Designing a nanobody against a peptidase M15A domain

How can one binder hold both a greasy patch and a set of charged loops? That was the problem posed by this site on a Peptidase M15A C-terminal domain-containing protein from Pseudomonadota, where strands bearing valine, isoleucine and leucine adjoined lysine-rich loops. All structures and binding effects here were computed, and experiments might show otherwise.

The target sequence: MGNLTTNISRHELECNCGECDVNIQDHEPIIQVVQNVCDVFAEIFGVKKVVLIITSPARCYEYNRIPVAEGGPGSDDQSQHPRCNAIDFIILVNGKQVNPERIHAYLCTRHPHKYGFGLYKGKGKSKGFNHADTRAAEARWVAS

The starting nanobody: EVQLVESGGGLVQAGGSLRLSCVASGIIDGWEVFAWYRQPPGNERDWVATIYRDDTDAADSVKGRFTVSRDNAKNTLYLQMNSLEPEDTATYYCWDDYEEIWGQGTLVTVSS

The predicted pose of the binder on its target:
Amino acid sequence: MGNLTTNISRHELECNCGECDVNIQDHEPIIQVVQNVCDVFAEIFGVKKVVLIITSPARCYEYNRIPVAEGGPGSDDQSQHPRCNAIDFIILVNGKQVNPERIHAYLCTRHPHKYGFGLYKGKGKSKGFNHADTRAAEARWVAS
Amino acid sequence: EVQLVESGGGLVQAGGSLRLSCVASGIIDGWEVFAWYRQPPGNERDWVATIYRDDTDAADSVKGRFTVSRDNAKNTLYLQMNSLEPEDTATYYCWDDYEEIWGQGTLVTVSS
Repeated sequence: MGNLTTNISRHELECNCGECDVNIQDHEPIIQVVQNVCDVFAEIFGVKKVVLIITSPARCYEYNRIPVAEGGPGSDDQSQHPRCNAIDFIILVNGKQVNPERIHAYLCTRHPHKYGFGLYKGKGKSKGFNHADTRAAEARWVAS
Repeated sequence: EVQLVESGGGLVQAGGSLRLSCVASGIIDGWEVFAWYRQPPGNERDWVATIYRDDTDAADSVKGRFTVSRDNAKNTLYLQMNSLEPEDTATYYCWDDYEEIWGQGTLVTVSS
């Protein structure tokens, strides 16, 4: 499998369960939405390429419902990840995490009136992470 | 109050291997971004490798040779360095991105 974009490889888009074929398809706009974030923040910080860590790509329904206490994502039926149009991620520049609030603000400004963007404060000792999905209707939220 | 202490540096011949440790004085978990950096003599501090949850990445210059890992029960991060080259000579630092602190560093010297 080759890389799909500068920062995104095919295998990073597969469900984390390890047992199914659920994946984000090559034509899904979410791939370019996230790659655009990477490109913009690389330019902002004056680096050739940022590091993108995708923590949650496509999810099959079984995996999506596994509680956090059991090692799963702890999501409910309203999650976009089973629709294969959503990515949870963090961005690093020179090994340091870009503040997810900056990424959230960028996404909301870049894509007014469409898509779902979540800013998550994270669990434990985390600076948080970003959620992006390409749902048609606008959705914006801040969660833990 | 949180401190990071690196260890495991030393003199090693080219082609050799070395494992660095970084012990945190506080509790660590999989949600912190931890990274290894290195500062070659007379140069700036460069990123080497990062771990977040179960995901890791490394700089192109060390990819395939260096592996970052963690043992949360021991509050310890590791950097396994294989196939060492003289260009890997540097002081190696660990970084806790949540606490925004550096360790004091451990010197690695790779001789030809």

Numbering runs sequentially along each chain, without an antibody scheme. Each round made substitutions in the template, the best binder so far.

Round 1 made W95M and D97N in CDR3. W95 had rested on target K96, while D97 had hydrogen-bonded to target Q97 and K127 and formed a salt bridge with that lysine. With these introduced, predicted affinity fell sharply. No reliable pose emerged, and the loss of either the charge or the broad ring could have been responsible.

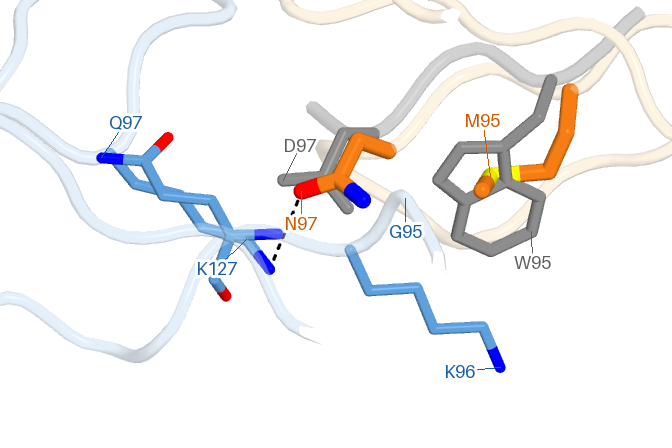
D97N and W95M near target K96, Q97 and K127, with old side chains gray, new ones orange and target residues blue. In every panel, a dashed line is a polar contact in that particular model; only those that persist from model to model count as bonds in the text.

Round 2 paired D97Y, at the same salt bridge, with Y98I, where tyrosine had lain against target K125 and S126. Afterwards the binder was predicted to bind far more loosely. Its placement became uncertain, perhaps because neither new residue could balance a lysine's charge.

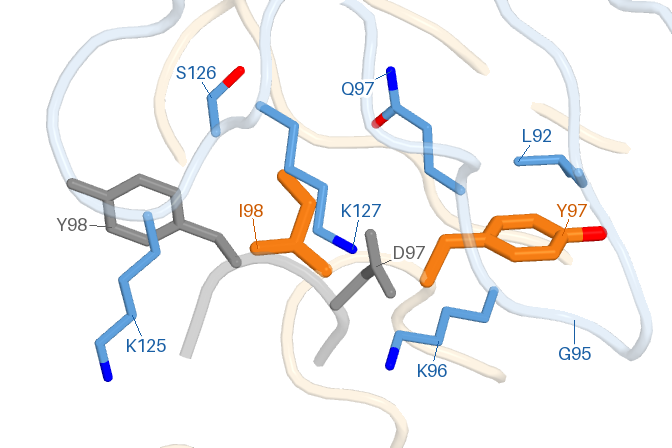
D97Y and Y98I near target Q97, K125, S126 and K127.

Round 3 made Y52L and R53T in CDR2. Y52 had covered target I53, T55 and I90, while R53 had grazed target T55. With this pair, the binder was expected to bind much less tightly. New contacts could not be assigned, but leucine may have been a poor replacement for a flat ring across the strands.

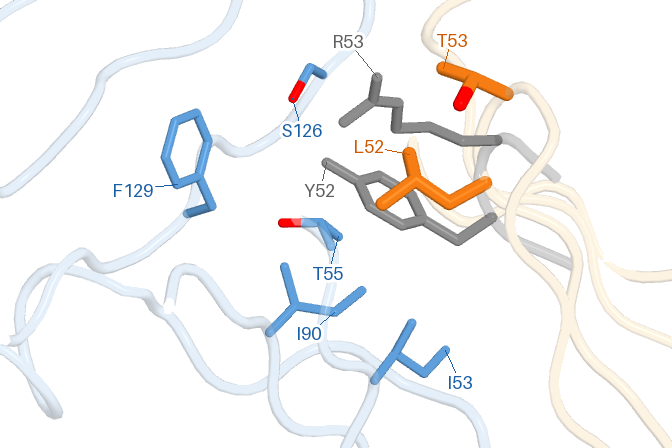
Y52L and R53T near target I53, T55 and I90.

Round 4 combined Y52H, over that same patch, with I27L in CDR1, where the backbone had hydrogen-bonded to target K125. Modelled binding strength seemed lower than the template's, and the pose was unreliable. Since leucine can make the same backbone bond, the smaller, more polar histidine was the likelier cause.

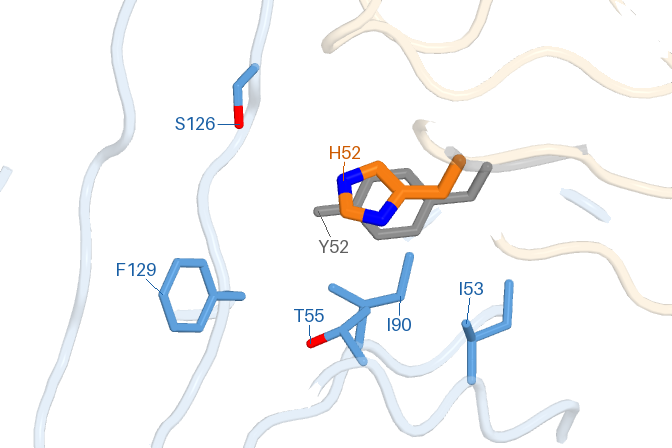
Y52H near target I53, T55 and I90.

Round 5 made E32Q in CDR1 and D57N in CDR2. E32 had leaned on target K125 and shared a backbone hydrogen bond with it, while D57 had touched target V51. The prediction indicated a better binder, which became the template. Both amides kept the packing, although that hydrogen bond and the salt bridge from binder E99 to target K125 dropped out. The contacts did not explain the gain, but removing a charge beside valine may have helped.

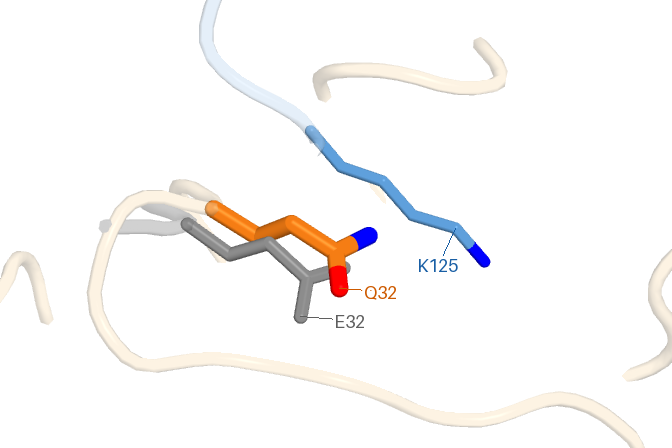
E32Q beside target K125.

Round 6 tried Y52I and N57W, replacing the ring on target I53, T55 and I90 and the amide on target V51. The pair was predicted to be strongly affinity-reducing. No dependable pose remained, and either the lost ring or the added bulk might have spoiled the fit.

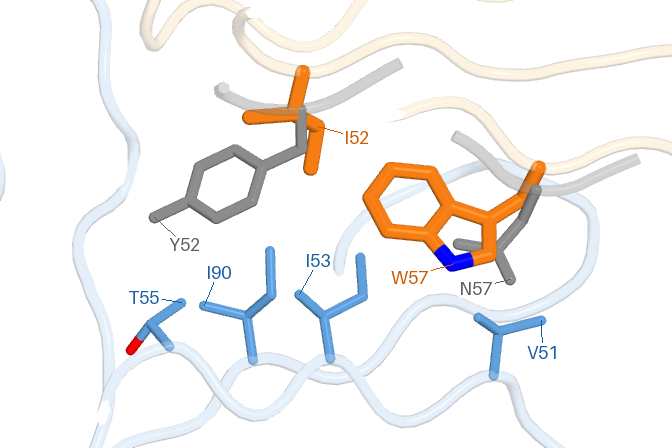
Y52I and N57W near target V51, I53, T55 and I90.

Round 7 made N57D, beside target V51, and Y98F, against target K125 and S126. With these introduced, computed affinity fell. F98 kept the tyrosine's contacts, but D57 only brushed the valine. That fitted the idea that charge was unwelcome there, although the missing hydroxyl could also have mattered.

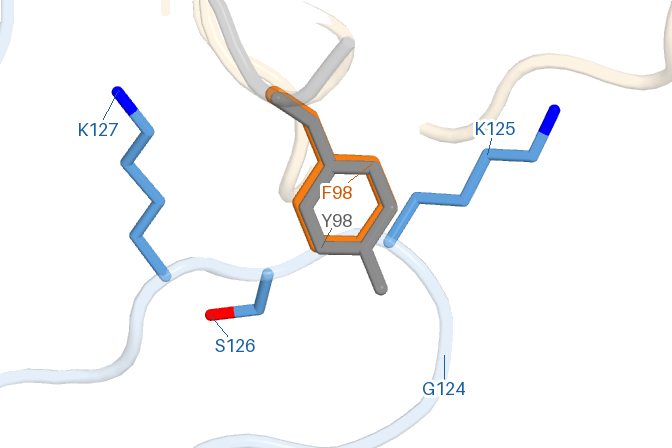
Y98F beside target G124, K125, S126 and K127.

Round 8 made Y52F and Y98S, changing the tyrosines on the target's strands and on its K125 and S126, respectively. After this, the modelled binder likely bound far more loosely. It could not be placed with confidence, leaving each substitution's share unclear.

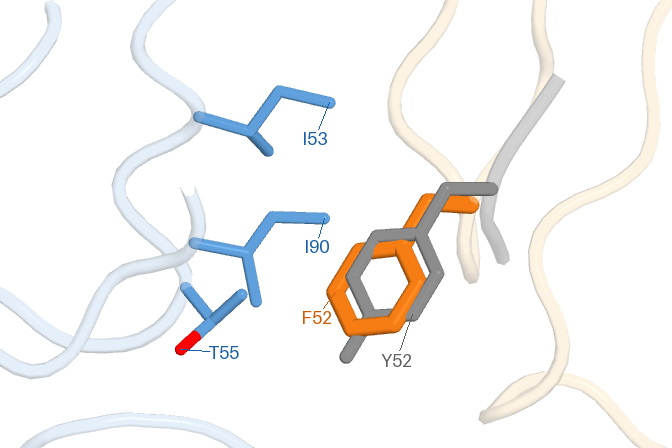
Y52F near target I53, T55 and I90.

Round 9 made D29L in CDR1 and T50W in CDR2. D29 had hydrogen-bonded to the backbone of target K125, and T50 to that of target G95 while touching L92. With these substitutions, much weaker binding was expected. No trustworthy pose was found; leucine offers no side-chain hydrogen bond, and tryptophan may have been too large.

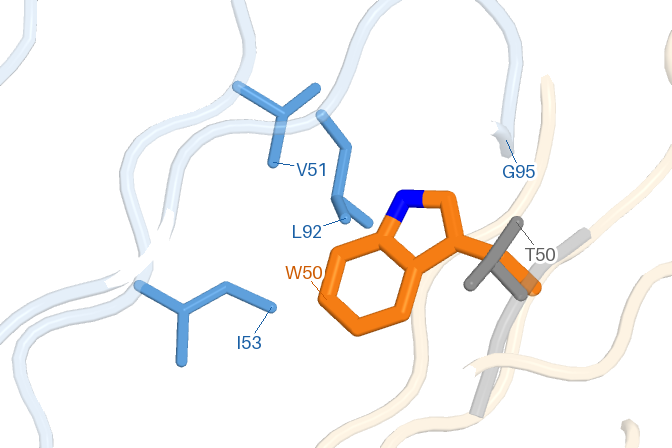
T50W near target V51, I53, L92 and G95.

Round 10 combined T50R, beside target L92 and G95, with D97L, where aspartate had engaged target K96, Q97 and K127. Predicted binding strength seemed far below the template's. The pose was uncertain, but adding a positive charge and removing a negative one plausibly suited these lysines poorly.

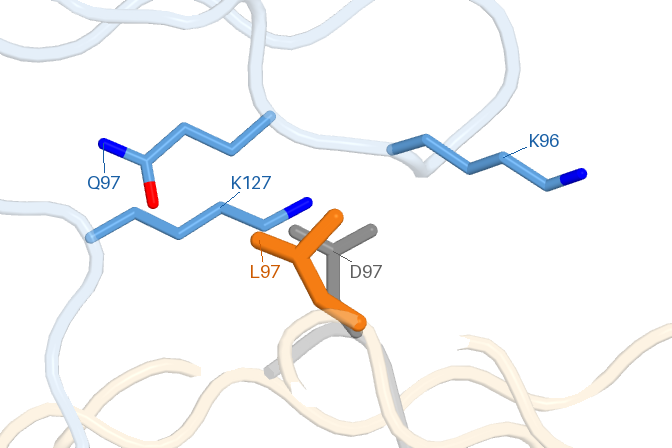
D97L laid onto the earlier design's pose, near target K96, Q97 and K127.

Round 11 paired Y52H, on the strand patch, with E99F in CDR3, where glutamate had only skimmed target K125. The prediction pointed to a much worse binder. F99 settled against that lysine, but H52 kept only target I90, and binder T50 lost its hydrogen bond to target G95. Poorer coverage of the strands probably outweighed the new packing.

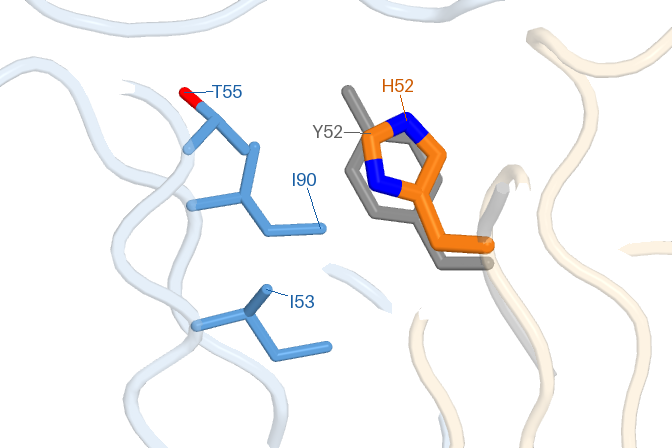
Y52H beside target I53, T55 and I90.

Round 12 made W31Y and V33M in CDR1, where W31 had touched target S126 and V33 target Q97. This pair was computed to be strongly affinity-reducing. Without a reliable pose, a poor fit of the smaller ring or the longer methionine remained a guess.

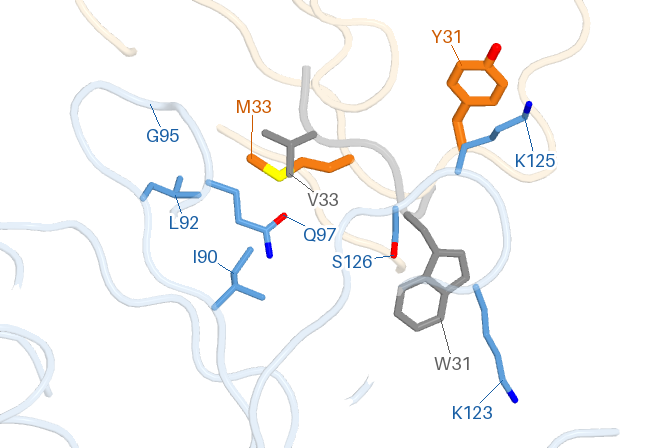
W31Y and V33M near target L92, Q97, K123 and S126.

Round 13 tested Y98S alone, removing the ring from target K125 and S126. With it introduced, predicted affinity fell. Serine still touched K125 and gained a hydrogen bond to its backbone, but left S126, and binder W102 lost contact with target K96. The new bond apparently did not repay the lost packing. The larger drop in round 8 suggested that Y52F had done additional harm.

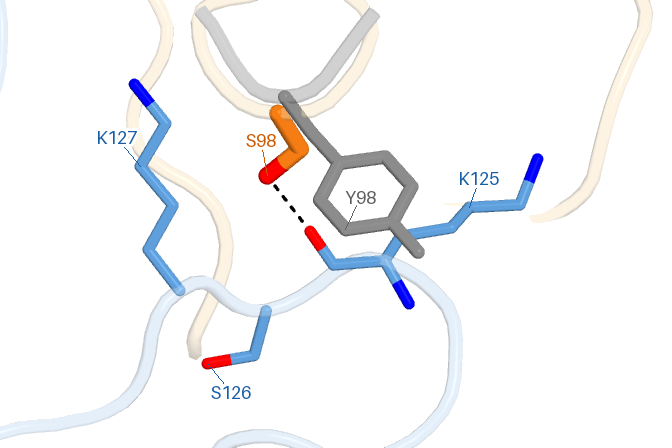
Y98S beside target K125, S126 and K127.

Round 14 made D54R and D55F in CDR2. D54 had made no lasting contact, and D55 had sat against target I53. After these substitutions, the binder was predicted to bind tighter and became the template. F55 spread across target I53 and T55, while R54 just reached target N16 and T55. Exchanging a carboxylate for a ring beside isoleucine plausibly helped, though neither change was tested alone.

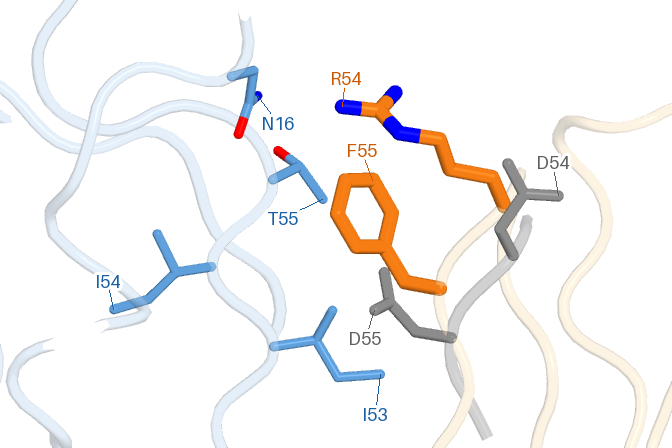
D54R and D55F near target N16, I53, I54 and T55.

Round 15 made Y52F and R53K, where Y52 still covered target I53, T55 and I90 and R53 grazed T55. With this pair, the binder was expected to bind far less tightly. F52 lost target I53, K53 made no steady contact, and CDR1 lost contacts with target K123, G124 and K125. The tyrosine hydroxyl may have helped seat the ring, although R53K could have contributed.

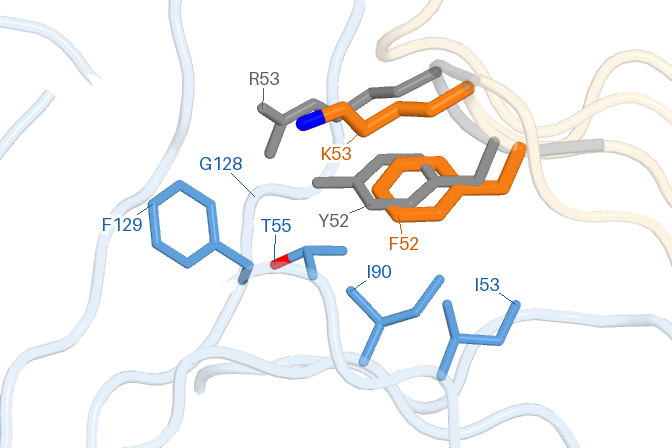
Y52F and R53K near target I53, T55 and I90.

Round 16 made A58Y in CDR2, where alanine had no persistent target contact. Modelled binding strength seemed higher than the template's, and the substitution was kept. Tyrosine made no steady contact either, and binder W47 lost its packing against target V51, so the contacts left this gain unexplained.

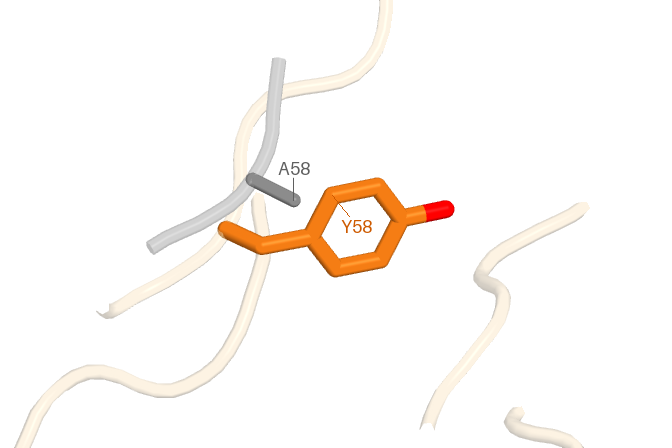
A58Y, with no target residue close enough to be drawn.

That design was the best overall. It carried E32Q, D54R, D55F, D57N and A58Y, had a confidently modelled interface, and was predicted to bind far better than the start.

Its sequence: EVQLVESGGGLVQAGGSLRLSCVASGIIDGWQVFAWYRQPPGNERDWVATIYRRFTNYADSVKGRFTVSRDNAKNTLYLQMNSLEPEDTATYYCWDDYEEIWGQGTLVTVSS

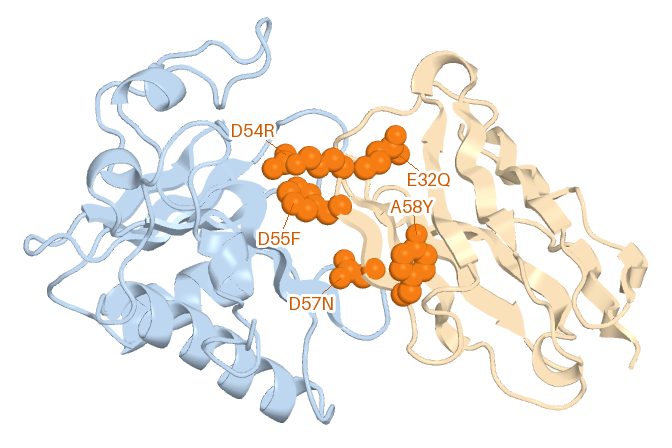
The final complex, with the target pale blue, the binder pale orange and side chains that differ from the start as orange spheres.

So what did this target want? Over its strands, the predictions favored aromatic or neutral binder residues: Y52 on target I53, T55 and I90, F55 alongside, N57 against target V51, and the small T50 by target L92 and G95. They also favored Y58, for unclear reasons.

At the target's loops, they favored keeping binder D97 paired with target K127, W95 on target K96, and the rings of W31 and Y98 along target K123 to S126. Binder I27, D29 and Q32 hydrogen-bonded to target K125. Binder E100 and framework residues Y37, W47 and W102 also supported the interface but were never varied.

The predictions argued against acids beside the hydrophobic patch, bulk at binder position 50, and replacing Y52, D97 or Y98, even with close relatives. Most of that evidence came from paired substitutions, so the role of each position remained an inference.